# A nanobody on the helix and strand of a Dabb family protein

The surface this nanobody covers lies on a Dabb family protein from Burkholderiaceae. It consists mainly of a helical stretch and the strand that follows, with hydrophobic side chains set among charged and polar ones. All structures here are modeled, so every effect on binding is a prediction rather than a measurement.

Target sequence: MYLHIVMMAFNKEISPSLRTQFEKWFQNTARDCDGVERFDFVDNQSRTSASYSHALVSVFSSKQALDAYRASAAHSKMMAELGYYIKEIAVLDTDLEQHCRL

Starting nanobody: DVQLQASGGGSVQAGGSLRLSCVASQNLPSYVLLGWYRQVPGSQRERVALIADDNTKYAGSVEGRFTISRDNAKNSIYLQMNNLKPEDSAVYYCRAFLNRSYWGQGTQVTVSS

Numbering runs sequentially along each chain, without an antibody scheme. At the start, the nanobody's CDR1 and CDR2 face the target's helical region from R70 to G83, framework residue R47 rests on target Y84, and CDR3 follows target residues I86 to V91. All replacements are in the nanobody, and each trial is compared with the reference, the best design so far.

## 1. L50E

With L50E in CDR2, predicted affinity is far lower. The leucine lies against target G83, whereas the variant yields no reliable model of the complex. Glycine leaves the helix backbone exposed, and burying a carboxylate against it probably costs hydration with little return.

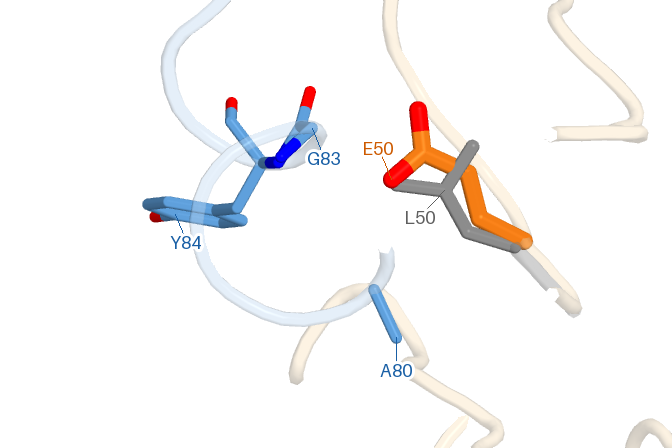
L50E, laid onto the earlier pose near target A80, G83 and Y84, with the old side chain gray, the new one orange and target residues blue. These views use one predicted model apiece and draw its polar contacts as dashes; the description keeps to bonds found in a majority of the models.

## 2. A52S

A52S in CDR2 ranks about level with the reference. Alanine touches target S76, and serine keeps that contact while adding a hydrogen bond. The bond may merely repay the water that the hydroxyls give up. A52 stays.

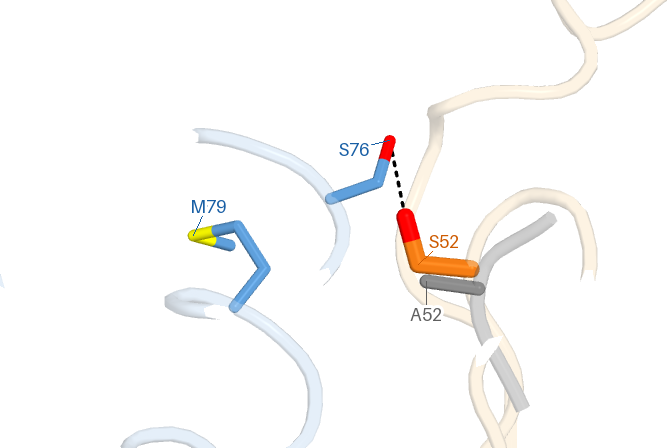
A52S beside target S76 and M79.

## 3. L33F and A52H

The pair L33F and A52H ranks far worse. In the reference, L33 of CDR1 meets target M79 and A52 meets S76; with rings at both positions, no dependable binding arrangement emerges. Crowding against the helix is plausible, but either replacement could be responsible.

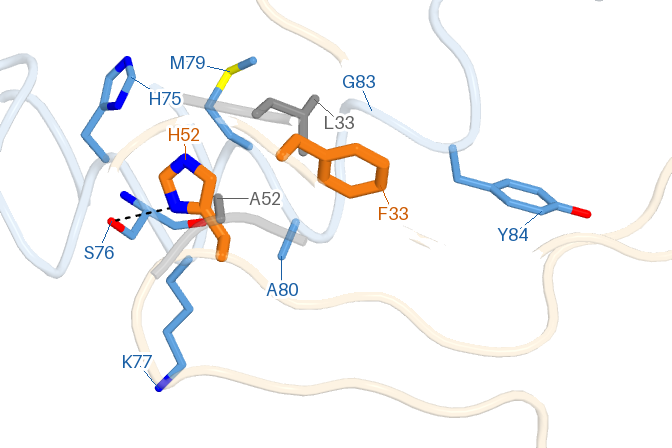
L33F and A52H near target S76, M79, A80 and neighboring residues.

## 4. Y31W and L33M

Combining Y31W and L33M in CDR1 gives much lower predicted affinity. Y31 normally leans on target R70 and A71, and L33 on M79, but the variant cannot be placed with confidence. Both positions remain hydrophobic, which suggests that shape matters at one or both.

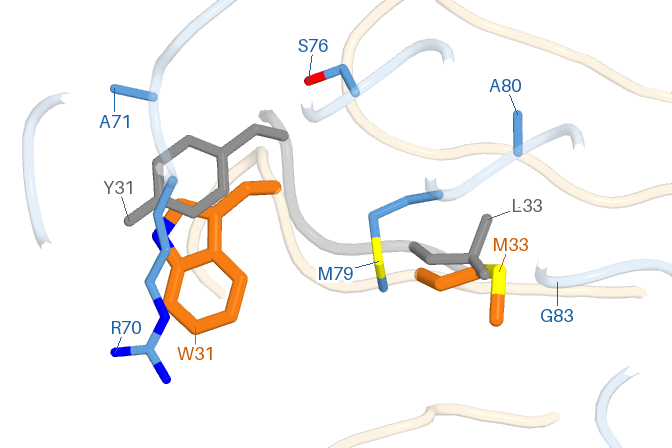
Y31W and L33M with target residues including R70, A71 and M79.

## 5. N55A

N55A in CDR2 ranks higher. Asparagine lies against target K77, while the smaller alanine meets S76. Nanobody D53 loses its hydrogen bond and packing with S76, but K57 gains packing against target E81, and R95 bonds to the backbone of target I86. Removing the amide may let the nanobody settle more comfortably. This variant becomes the reference.

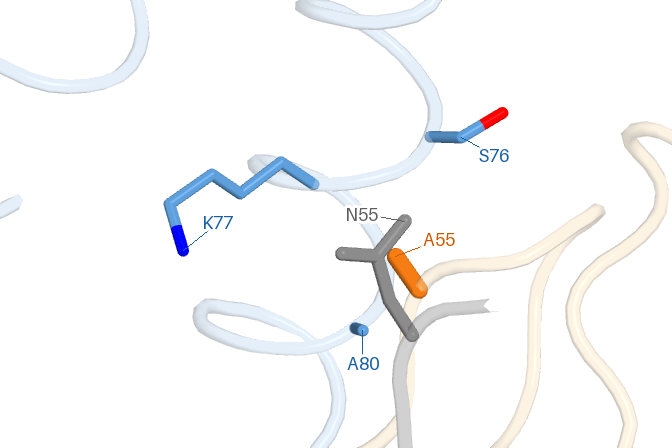
N55A beside target S76, K77 and A80.

## 6. K57L

After K57L in CDR2, predicted affinity is far lower. Lysine lays its hydrocarbon stem along target A80, E81 and Y84 and forms a salt bridge with E81. Leucine offers hydrocarbon without the reach or charge, a likely reason why no credible complex is found.

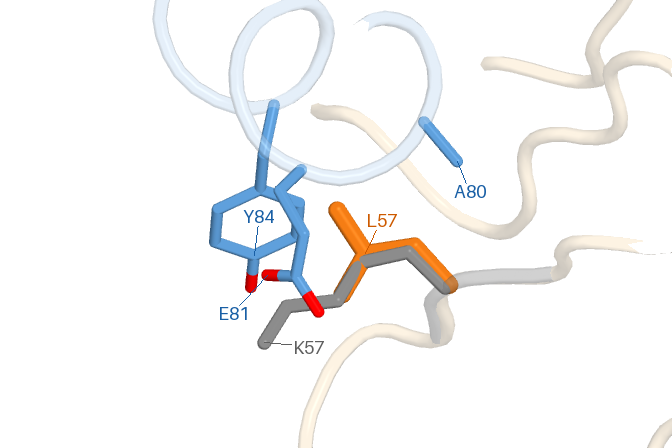
K57L laid onto the earlier pose, near target A80, E81 and Y84.

## 7. K57R and S101G

Together, K57R and S101G in CDR3 rank better. Arginine preserves the salt bridge with target E81 and the packing against A80 and Y84. Glycine gives up serine's side-chain hydrogen bond to target E88 but keeps the backbone one, and nanobody R95 loses its bond to target I86. The guanidinium may suit E81, or glycine may ease the loop, but their effects cannot be separated. Both are carried forward.

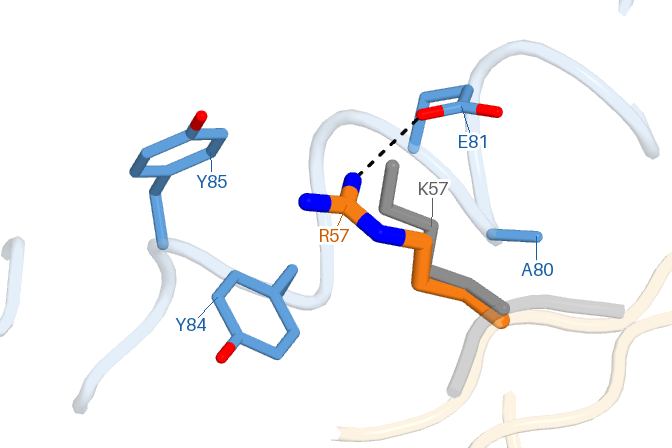
K57R among target A80, E81, Y84 and Y85.

## 8. D53P

The CDR2 replacement D53P ranks lower. Aspartate now only grazes target S76; proline presses against it, while nanobody A55 loses its own contact there. Proline's restricted backbone may bend the loop unfavorably.

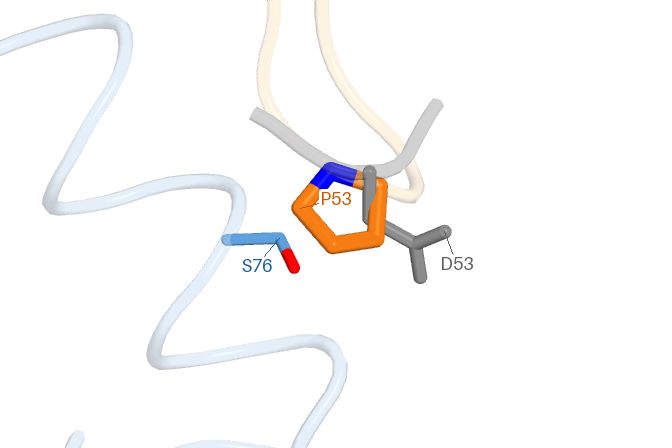
D53P beside target S76.

## 9. A59Y and N99Y

Predicted affinity is much lower with A59Y in CDR2 and N99Y in CDR3. Position 99 keeps its backbone hydrogen bond to target V91. Y59 rests on target Y84, which alanine hardly reaches, but nanobody L50 and R57 both lose contact with that ring. The new tyrosine may displace better partners, although N99Y could also contribute.

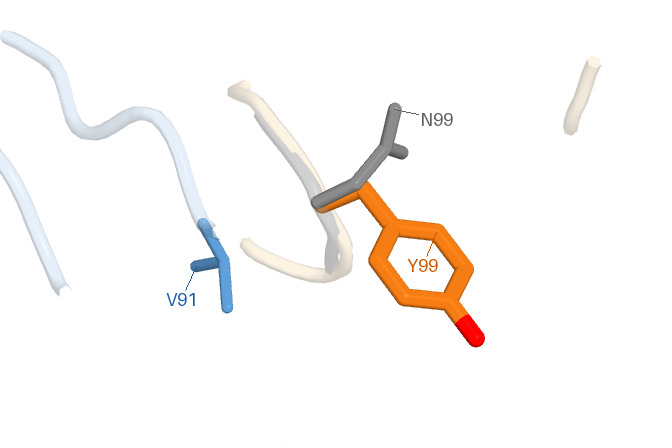
N99Y beside target V91.

## 10. L50I

L50I ranks worse than the reference. Leucine contacts target G83 and Y84, and isoleucine adds A80, so the contacts alone do not explain the decline. Branching nearer the backbone may fit this spot less comfortably.

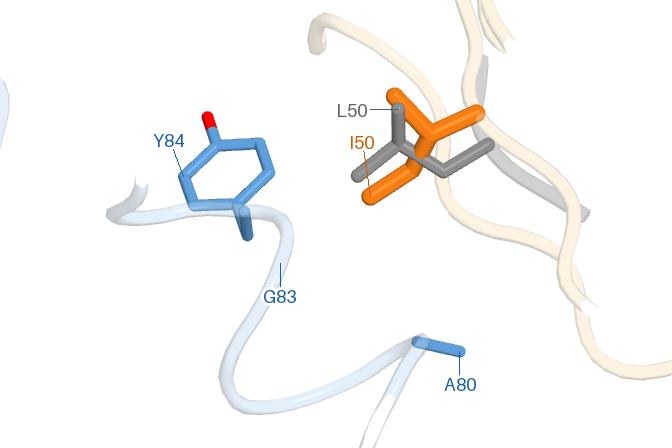
L50I facing target A80, G83 and Y84.

## 11. L50I and L98N

When L50I is joined by L98N in CDR3, the design ranks far worse. I50 behaves as before. L98 brushes target I89 and V91, whereas asparagine makes no lasting contact, and the backbone bonds from nanobody N99 to V91 and G101 to E88 disappear. R57 gains contacts with target Y85, apparently without compensating. Since L50I alone costs less, L98 probably helps hold CDR3 along the strand.

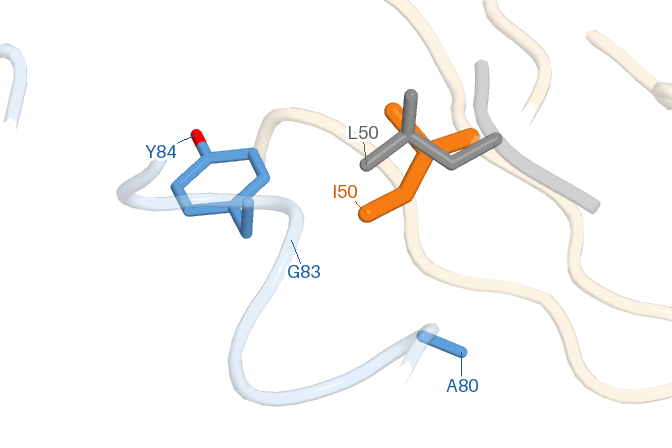
L50I with target A80, G83 and Y84.

## 12. L33G and A55G

L33G with A55G leaves predicted affinity far lower. The side chains that meet target M79 and S76 are both removed, and the model finds no trustworthy placement. Lost packing and looser loops are plausible causes, though neither replacement is isolated.

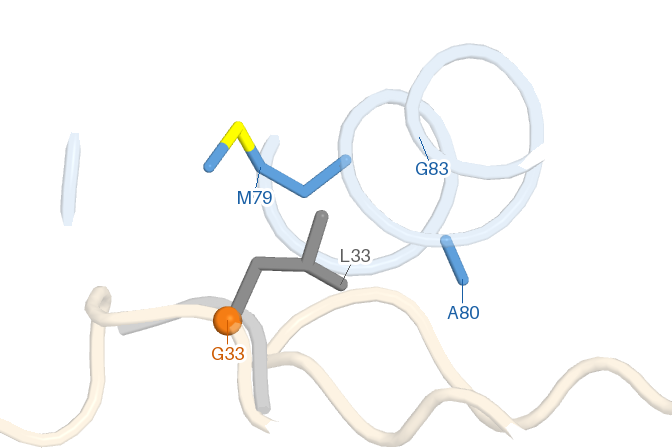
L33G laid onto the earlier pose, near target M79, A80 and G83.

## 13. D53G and A55S

With D53G and A55S, predicted affinity is higher. Glycine, like aspartate, stays at the fringe of target S76. Serine retains alanine's contact with S76 and adds a hydrogen bond to the backbone of target K77, while nanobody R57 gains packing against target E81. The new bond, a more pliable loop or both may help. The pair enters the reference.

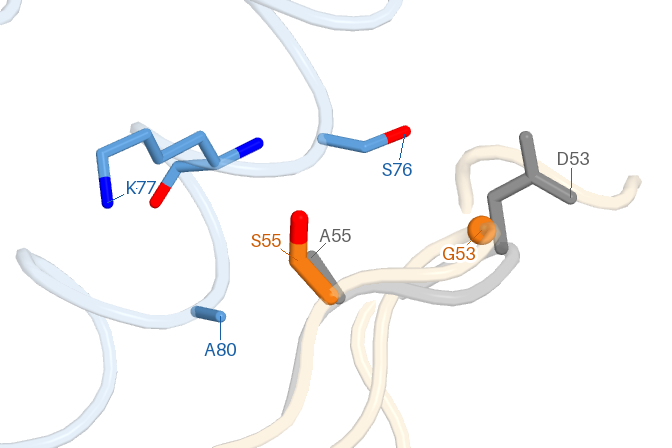
A55S and D53G near target S76, K77 and A80.

## 14. S55A and N99D

S55A plus N99D ranks about the same. Alanine keeps the contact with target S76 but loses the bond to K77, which therefore seems dispensable unless N99D offsets its loss. D99 preserves the backbone bond to target V91, an interaction that needs no particular side chain. The reference is unchanged.

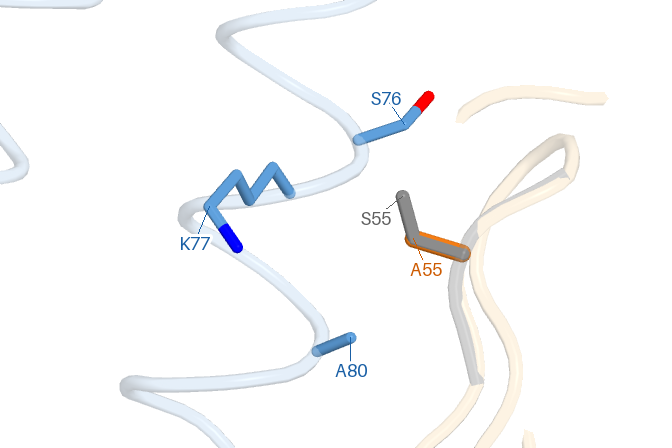
S55A beside target S76, K77 and A80.

## 15. A52S and G53D

The combination of A52S and G53D ranks lower. S52 adds target M79 to the S76 contact, and D53 skims A71 as well as S76. Nanobody L33 gains contact with target G83, and S55 a hydrogen bond to S76. These gains do not account for the result. As A52S was neutral earlier, its effect may depend on its neighbors, or the cost may come from D53.

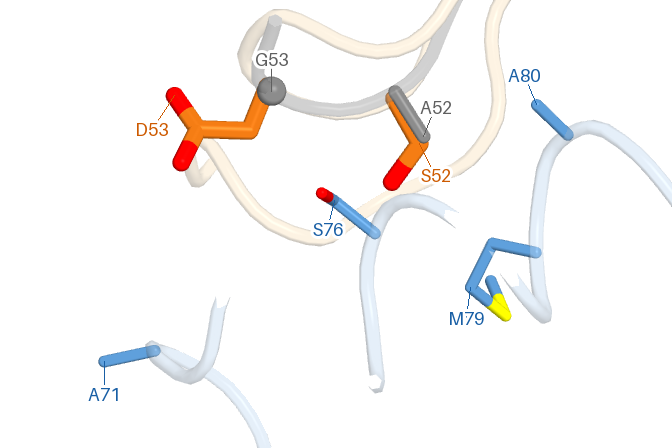
A52S and G53D near target A71, S76, M79 and A80.

## 16. G53D and N99D

Predicted affinity is essentially unchanged by G53D with N99D. Position 53 remains marginal to target S76 and position 99 keeps its backbone bond to V91, although nanobody R57 loses some packing against target E81. Aspartate at 53 is thus tolerated in this combination and cannot simply be blamed for the preceding decline. The reference stays.

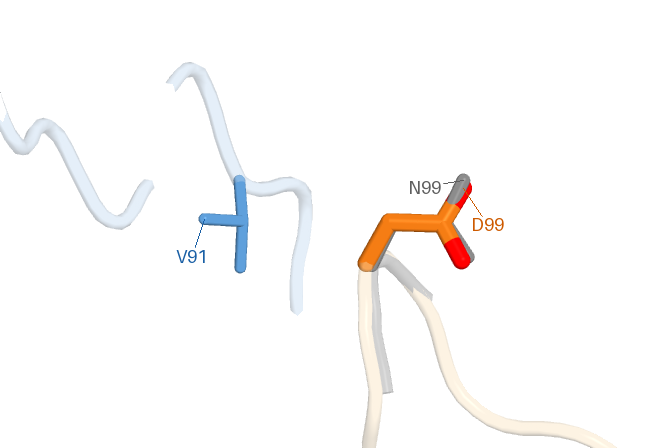
N99D beside target V91.

## 17. F97V and L98M

In CDR3, F97V with L98M ranks far lower. Phenylalanine spans target I86 and I89, while valine reaches only I89. Methionine keeps leucine's light contact with I89 and V91, and nanobody L33 gains target G83. Uncovering I86 is the likeliest cost, though L98M may share responsibility.

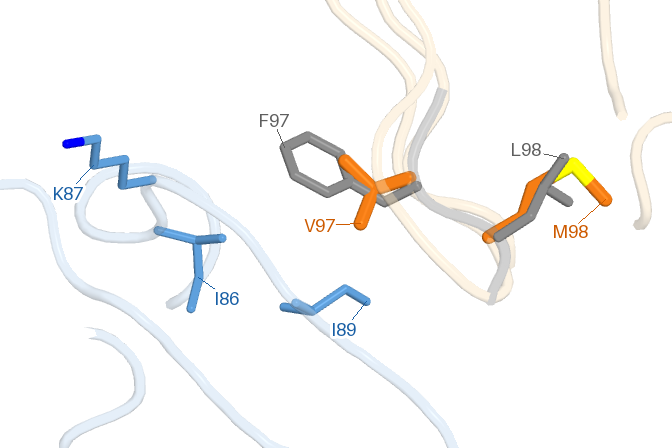
F97V and L98M near target I86, K87 and I89.

## What this target asks of a binder

The best design comes from trial 13. It carries D53G, N55S, K57R and S101G, ranks far better than the start, and has a confidently modeled interface.

Final nanobody: DVQLQASGGGSVQAGGSLRLSCVASQNLPSYVLLGWYRQVPGSQRERVALIAGDSTRYAGSVEGRFTISRDNAKNSIYLQMNNLKPEDSAVYYCRAFLNRGYWGQGTQVTVSS

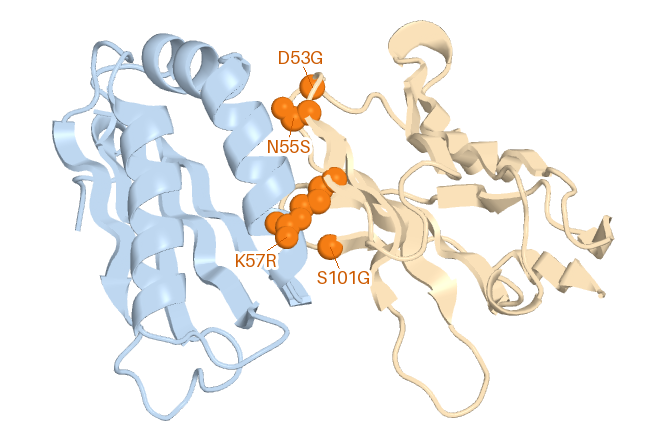
The final complex, with the target pale blue, the nanobody pale orange and side chains that differ from the start as orange spheres.

Along the helix, the predictions favor closely fitted hydrophobic side chains: nanobody Y31 on target R70, L33 on M79, and L50 on G83 and Y84. The evidence is direct for L50 and comes from paired replacements for the other two. Near target S76 and K77, they favor small residues, with alanine at 52, alanine or serine at 55, and glycine or, in some settings, aspartate at 53. Position 57 needs a long, positive side chain that pairs with target E81 and lies against Y84, which nanobody R47 also contacts.

Along the strand, the favored designs retain F97 over target I86 and I89, L98 beside it, and R95 paired with target E88. Positions 99 and 101 bond through their backbones to target V91 and E88, and accept some variation.

The predictions argue against glutamate or isoleucine at 50, proline at 53, leucine at 57 and asparagine at 98. Less certainly, they discourage new bulky rings against the helix. An added contact or hydrogen bond does not by itself mean higher predicted affinity.